# A minibinder against a Velvet domain-containing protein

The target was a Velvet domain-containing protein from Xylariaceae.

Target sequence: MPSVAVEPPTQVQRGVILYPPLVVSSPNGQYTFFQAVLVDSHGRIVDPDLLQGTLSVCPQVLDTSSHSSRGPKDFAVFPDLFISRSGTYTIRVNAYQMDYQSTPPTTYHGATVATREIRVRSSAVAEGRPSNSEARIMDRLSQAGFPIP

Starting binder sequence: MKYYLWPNPELEGVNIIPVLNEEGKLIKVLTNKKARVVGNELILPSGKRIPLKSPFSFKDSDGREQESKIYEIDEEEYEELLEQ

Structure prediction before any mutation:
Amino acid sequence: MPSVAVEPPTQVQRGVILYPPLVVSSPNGQYTFFQAVLVDSHGRIVDPDLLQGTLSVCPQVLDTSSHSSRGPKDFAVFPDLFISRSGTYTIRVNAYQMDYQSTPPTTYHGATVATREIRVRSSAVAEGRPSNSEARIMDRLSQAGFPIP
Amino acid sequence: MKYYLWPNPELEGVNIIPVLNEEGKLIKVLTNKKARVVGNELILPSGKRIPLKSPFSFKDSDGREQESKIYEIDEEEYEELLEQ
């Protein structure tokens, strides 16, 4: 199952890149890519043009061997998402398995995880801040070359 | 390089474009929200229609084939999608 390792902010101005960035974690090798989707407060998928940035991300492994019983984890960083319309949303992340070595290739929708709510305002909003645990994960990801803004 | 076009059946109007290297490893995945696939034709925002080769079936997590199809596309078709 995927999980949200870093939550986007609970408020942001429309058109401003989400900070902290959305980061999803999953067991190593479980999924081949993730797709971000914007969902309104009624659970409906909204106009796809309202969520912009890098919407599809391949995970990369981060070795967490300081905790050997856990093993390595995969992380997917969405570095530049922004929402172009005011409102209240969540970001749903669909996790897919795609077998490209078969003929024909096949794709499986393996799981879905969602962020906390994001209020998108027309007026300026103070920049979000990661929690202490999120900041530590972001530092490790950044040092490993992940695209942490 | 191998390029695919997957009109995601779960997300209307959203096309996924996996890119694989010669070893068959997925090296990147793109999202295109501007082109449409209708009846095995790729319809660009300009209105240009590009016929697609026969598709492969999409399978869900239970292995059942779905209505939506995945297409193998060539580099020219891929580059048309990038310009969107």

Everything said here about structures and binding comes from computational prediction, and none of it was measured.

## The second strand and the loop beside target His109

The first design combined Ile16Ala, in the binder's second strand, with Ser61Ile, in a loop. Predicted affinity increased greatly. Ile16 had rested against target Phe33, whereas the alanine made no consistent contact. Ser61 had only grazed target Tyr108 and His109, but the isoleucine settled against His109 and Ala111. Nearby, binder Phe56 picked up target Thr107 and binder Ser57 picked up target Thr106, although some packing was lost elsewhere, including that of binder Leu26 on target Phe33.

A larger, nonpolar side chain at 61 may have seated the loop better, but the effects of the two substitutions could not be separated. Both were carried forward, and this design became the parent.

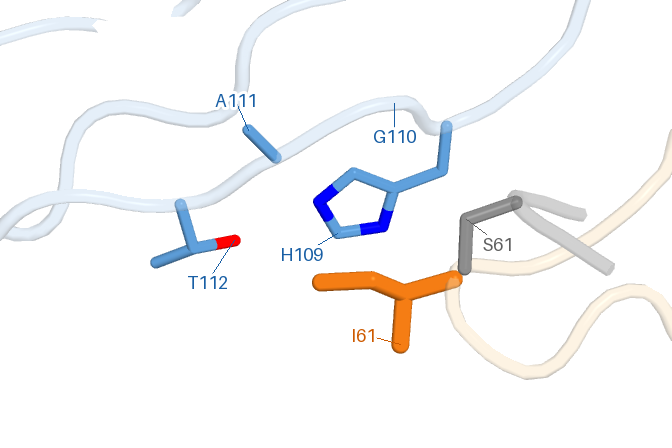
Ser61Ile beside target His109, Ala111 and Thr112, with the old binder laid onto the new pose, the old side chain in gray, the new one in orange and target residues in blue. These views use one predicted model apiece and draw its polar contacts as dashes; the discussion ignores those that don't recur across predictions.

## The surface around target Phe33 and Val37

Leu11Glu, in the loop after the binder's first strand, sent computed binding far down. The leucine had lain across target Gln35, Val37 and Ile45, and the variant could not be placed reliably on the target. That patch is largely aliphatic, so a carboxylate would probably have had to shed water there with little in return.

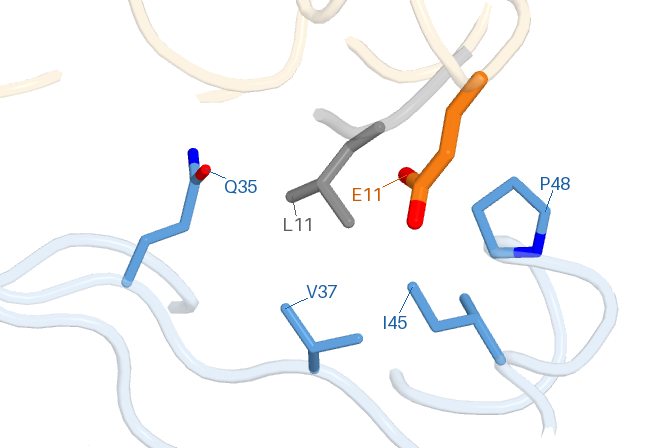
Leu11Glu laid onto the parent's pose, with target Gln35, Val37, Ile45 and Pro48.

For Leu26Ser, the predicted effect was strongly negative. From the loop before the binder's third strand, Leu26 had reached target Thr32, Cys58 and Tyr100. No convincing complex emerged with serine, which was presumably too short and polar to cover the same surface.

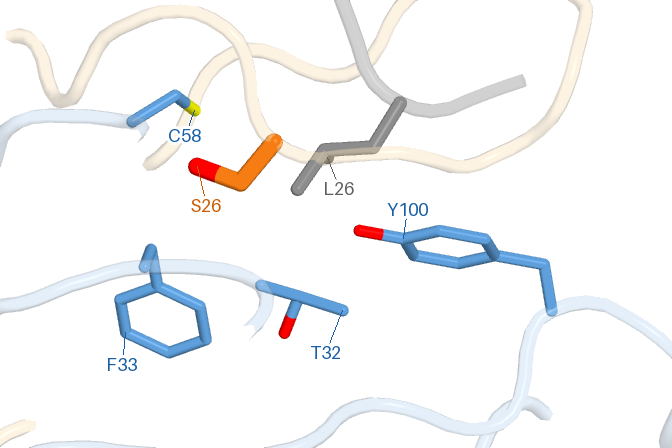
Leu26Ser laid onto the parent's pose, with target Thr32, Phe33, Cys58 and Tyr100.

Val29Lys, in the third strand itself, was expected to hurt badly. The valine had fitted against target Phe33, Ser56 and Cys58, and with lysine the binder's position became uncertain. A compact, branched side chain suits both a strand and a close nonpolar contact, and a long, charged one was likely hard to accommodate. The parent kept Leu11, Leu26 and Val29.

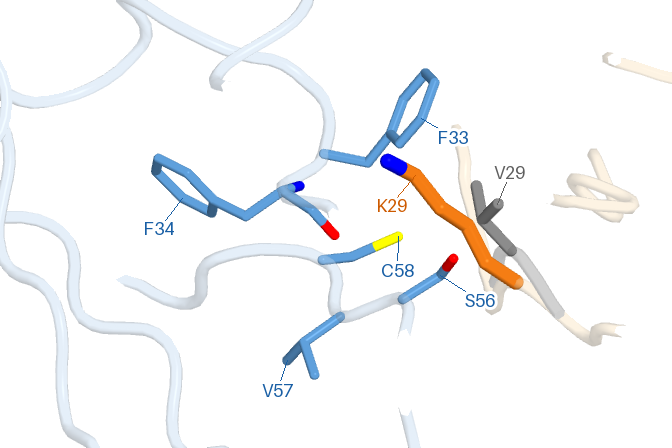
Val29Lys laid onto the parent's pose, with target Phe33, Ser56, Val57 and Cys58.

## Along the target strand from Thr106 to His109

With Phe58Leu, in the binder loop that ran beside this strand, predicted affinity decreased sharply. The phenyl ring had spanned target Tyr96, Thr107 and His109, while leucine reached only Thr106 and Thr107. The change also spread: hydrogen bonds from binder Asn8 to target Tyr96 and from binder Glu10 to target His109 disappeared, as did the contact of binder Trp6 with target Thr107. Gains such as a hydrogen bond from Glu10 to target Asn94 did not compensate. Hydrophobicity alone was apparently insufficient, and the breadth of the ring may have held this part of the interface in place.

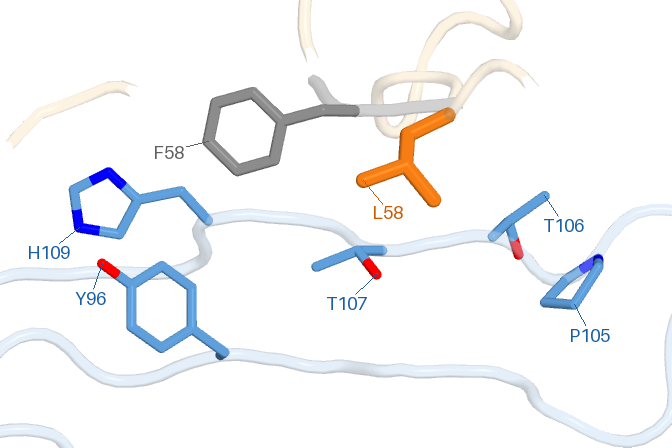
Phe58Leu with target Tyr96, Thr106, Thr107 and His109.

Lys59Thr and Ile61Trp were made together in the same loop, and computed binding went down steeply. In the parent, the backbone of Lys59 had hydrogen-bonded to the backbone of target Thr107 and His109, much as paired strands do, and the residue had also leaned on target Tyr108. Thr59 held no lasting contact. Trp61 merely brushed target Thr107 and His109, and binder Ser57 lost target Thr106.

The loop seemed to have loosened from the target strand. The bulky indole, the branched threonine or both could have been responsible, and neither was kept.

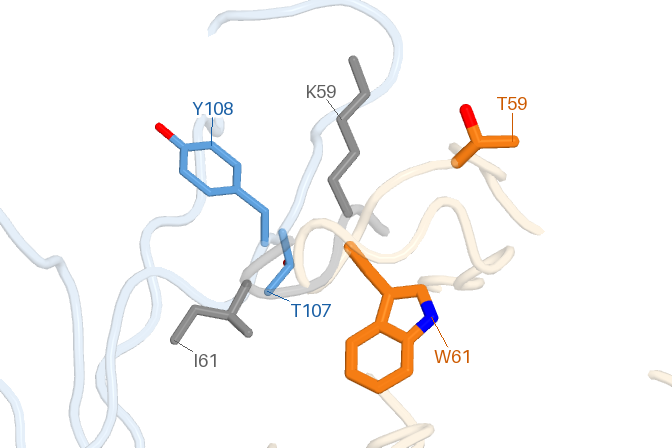
Lys59Thr and Ile61Trp with target Thr107 and Tyr108, the old binder laid onto the new pose.

Phe58Asp had a large negative predicted effect. The aspartate touched target Thr106 and Thr107 and hydrogen-bonded to the Thr107 backbone, but like leucine it missed Tyr96 and His109. Binder Phe56 and Ser57 each lost packing on the target strand, and the salt bridge between binder Lys33 and target Asp49 broke. A new hydrogen bond seemed a poor exchange for the surface the ring had covered.

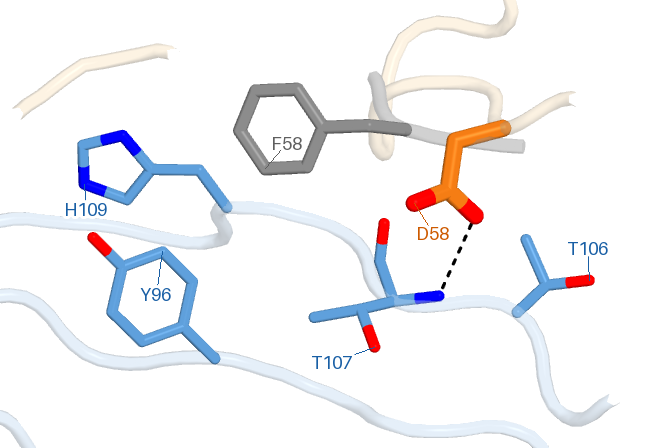
Phe58Asp with target Tyr96, Thr106, Thr107 and His109.

The next design paired Gly24Val with Phe58Ser and was expected to hurt severely. It gave no dependable binding arrangement. Gly24, in the loop after the binder's second strand, had scarcely met target Tyr100. Loss of the ring at 58 was a plausible cause, given the other substitutions there, but valine could also have strained a loop that relied on glycine's flexibility. The parent stayed as it was.

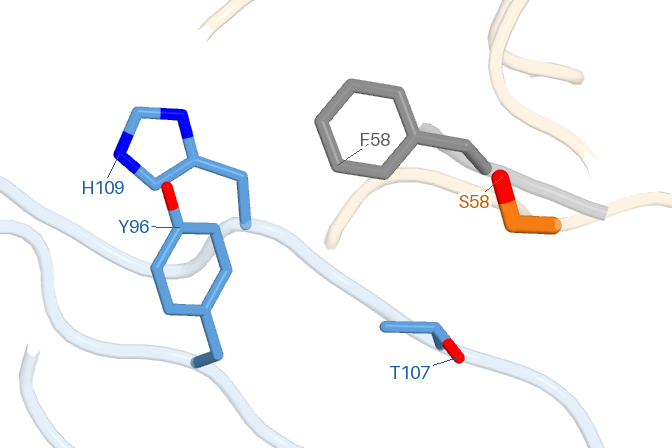
Phe58Ser with target Tyr96, Thr107 and His109.

## The loops facing target Val37, Cys58 and His109

When Leu11Ala was combined with Leu26Gln, predicted affinity decreased greatly. The binder adopted a different pose, with Ala11 against target Pro147 and Gln26 hydrogen-bonded to the backbone of target Pro59. These replaced the leucines' contacts around target Val37 and Cys58. Shrinking one nonpolar anchor while making another polar probably left too little to hold the original orientation, though the share of each was unknown.

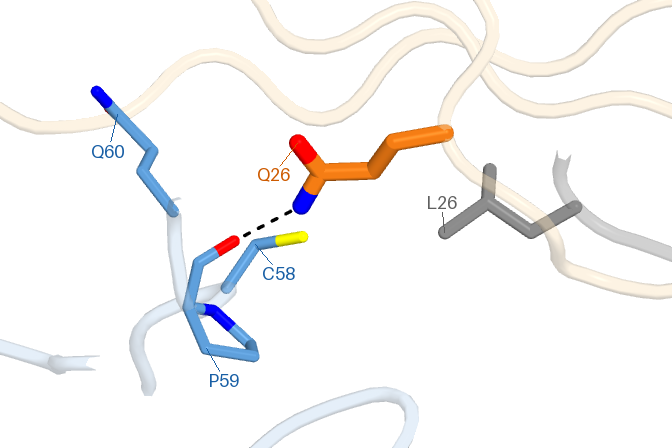
Leu26Gln with target Cys58, Pro59 and Gln60, the old binder laid onto the new pose.

Glu10Asp shortened a binder loop side chain by one methylene, and computed binding went far down. Glu10 had hydrogen-bonded to target Tyr96 and His109 while lying against the histidine. With aspartate, the model found no well-defined complex. Since the charge was unchanged, reach and geometry were the likely requirements.

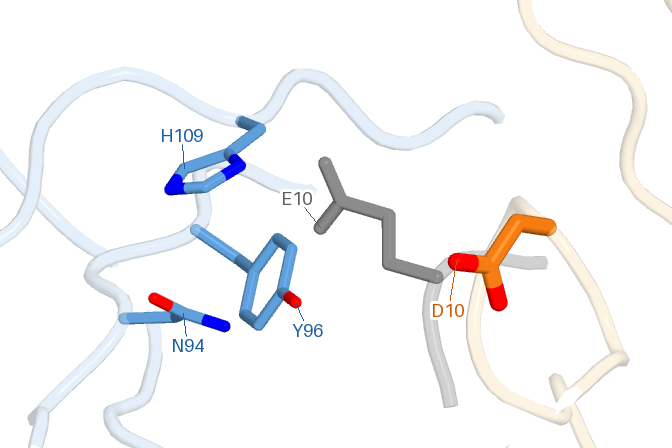
Glu10Asp laid onto the parent's pose, with target Asn94, Tyr96 and His109.

Two loop substitutions, Ile61Thr and Ile70Met, together left predicted affinity about the same. Thr61 stayed on target His109 but gave up Ala111, while Met70 reached target Tyr100 from a position that had made no regular contact. Binder Leu26 and Val29 regained target Phe33 and Val57, respectively, and binder Phe56 lost target Thr107. Threonine, branched like isoleucine, may have been an adequate replacement, or gains and losses may have cancelled. Neither substitution was carried forward.

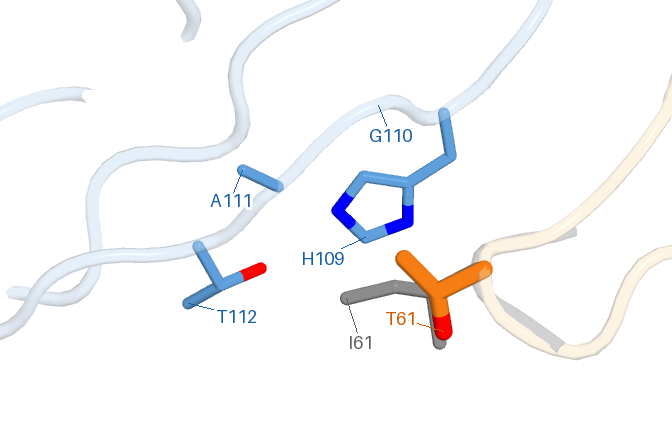
Ile61Thr with target His109, Gly110, Ala111 and Thr112.

## Aromatic side chains beside target Thr107

The predicted effect of Phe56Arg was heavily negative. This binder loop residue had covered target Pro105, Thr106 and Thr107, and the arginine variant had no trustworthy placement. Aromatic rings sit well against proline and threonine methyl groups, and a flexible, charged side chain probably could not reproduce that fit.

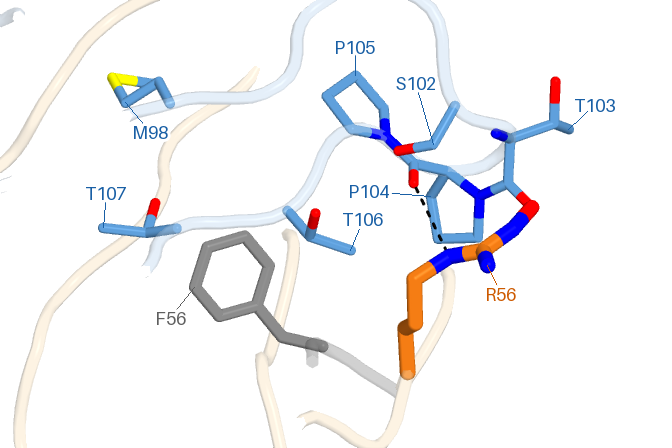
Phe56Arg with target Met98, Pro104, Pro105, Thr106 and Thr107.

Trp6Leu, in the binder's first strand, brought a large decrease in predicted affinity. The indole had bridged target Phe33, Tyr96 and Thr107, which belong to separate strands. With leucine the docking was unresolved. As at position 58, a smaller aliphatic group seemed unable to stand in for a broad ring.

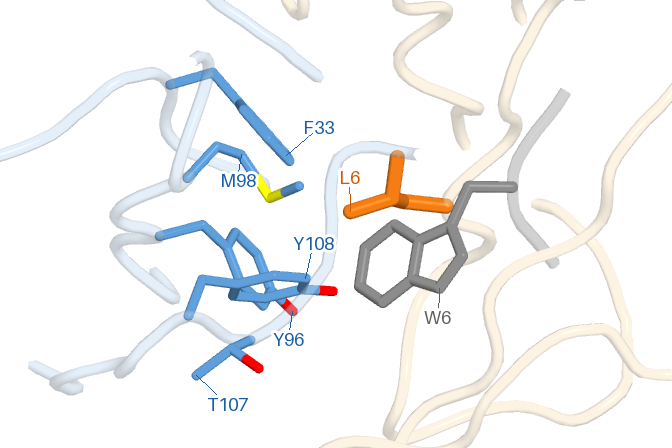
Trp6Leu with target Phe33, Tyr96, Met98 and Thr107.

## The binder's strands and the rim of the interface

Val29Gly was expected to hurt considerably. It removed the side chain that had met target Phe33, Ser56 and Cys58, and no clear pose remained. Glycine could have both left a gap and destabilized the third strand. Taken with the lysine result, this suggested a need for a modestly sized nonpolar residue.

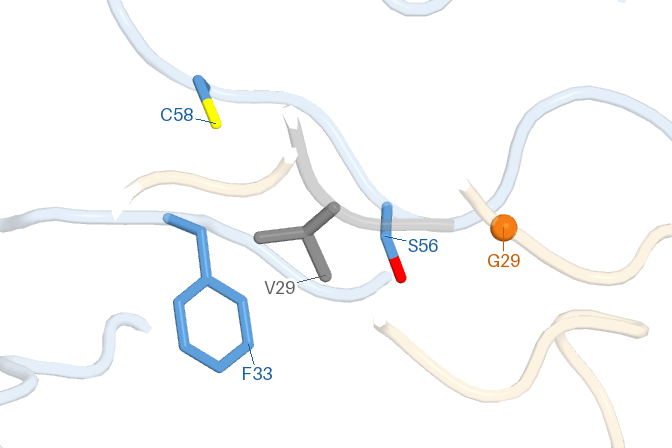
Val29Gly laid onto the parent's pose, with target Phe33, Ser56 and Cys58.

After Glu12Asn, in the loop leading to the binder's second strand, computed binding went down markedly. The variant could not be positioned with confidence, yet Glu12 had made only glancing contact with target Pro48. The contacts did not explain this result.

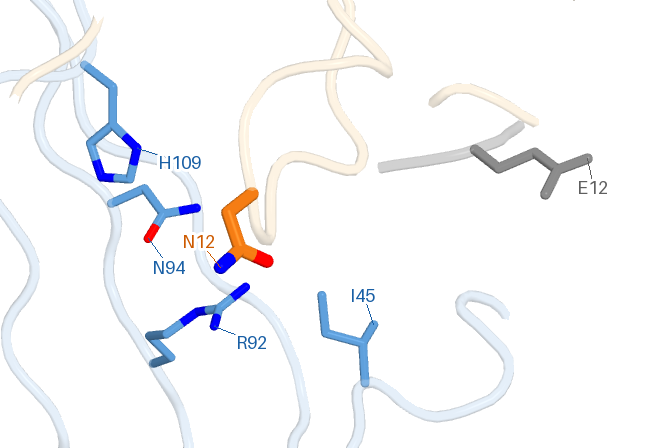
Glu12Asn laid onto the parent's pose, with target Ile45, Arg92, Asn94 and His109.

Gly24Ala came with Leu30Tyr, in the third strand, and their joint predicted effect was strongly negative. Both positions had been peripheral, with Gly24 skimming target Tyr100 and Leu30 skimming target Ser56, so direct contacts said little about why no reliable complex formed. Both designs that replaced Gly24 fared poorly, which would fit a role in shaping the loop, but neither changed it alone. The parent was again retained.

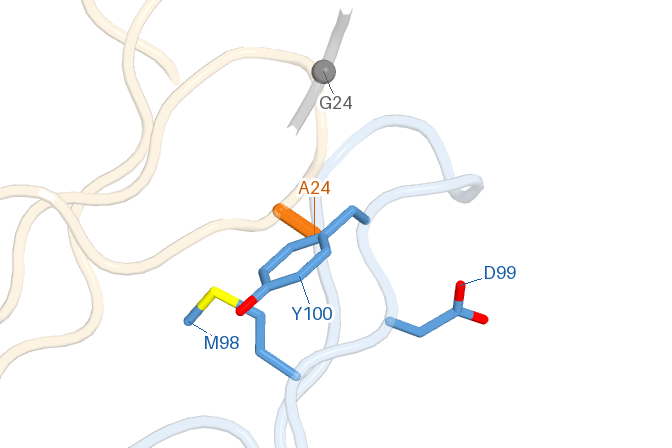
Gly24Ala laid onto the parent's pose, with target Met98, Asp99 and Tyr100.

With Pro18Phe, in the binder's second strand, predicted affinity increased. The proline had contacted only target Met98, while phenylalanine reached both Met98 and Phe33. Binder Leu26 also gained those residues, and binder Val29 regained target Val57. In exchange, binder Leu20 left target Tyr100, and binder Thr31 lost its hydrogen bond to the backbone of target Ser56.

The ring probably filled out a hydrophobic cluster, since both methionine and phenylalanine are good partners for an aromatic side chain. Removing a proline from a strand may have helped as well. The substitution was kept.

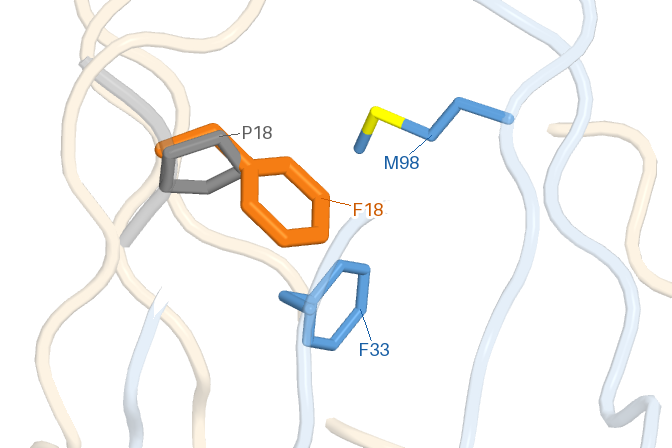
Pro18Phe with target Phe33 and Met98.

## The interface as a whole

The best design carried Ile16Ala, Pro18Phe and Ser61Ile. Its interface was modelled with confidence, and its predicted binding was far better than that of the starting binder.

Final binder sequence: MKYYLWPNPELEGVNAIFVLNEEGKLIKVLTNKKARVVGNELILPSGKRIPLKSPFSFKDIDGREQESKIYEIDEEEYEELLEQ

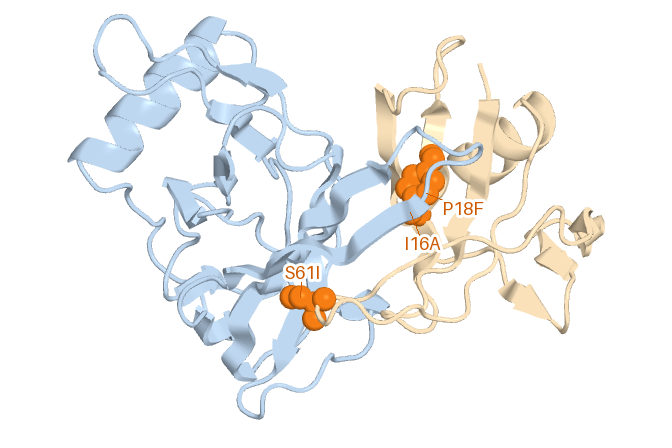
The whole final complex, with the target in pale blue, the binder in pale orange and the side chains from Ile16Ala, Pro18Phe and Ser61Ile as orange spheres.

The predictions favored broad nonpolar coverage of the target's strands. Binder Phe18, Leu26 and Val29 gathered around target Phe33, Cys58 and Met98, calling for a ring at 18 and aliphatic side chains at 26 and 29. Binder Leu11 covered target Gln35 and Val37. Aromatic residues were preferred at binder positions 6, 56 and 58, around target Thr107, with Phe58 extending to target Tyr96 and His109. At binder position 61, the better designs had isoleucine or threonine against target His109, although that position was never changed alone.

Among the polar contacts, the predictions favored the full length of glutamate at binder position 10, reaching target Tyr96 and His109. The best design also paired the backbone of binder Ser57 and Lys59 with the target strand and kept the salt bridge from binder Lys33 to target Asp49.

The models argued against putting charged or small polar residues at the nonpolar anchors, trading Trp6 or Phe58 for leucine, and stripping the side chain from position 29. They also favored keeping binder Glu12 and, less certainly, Gly24, even though both had made little contact with the target.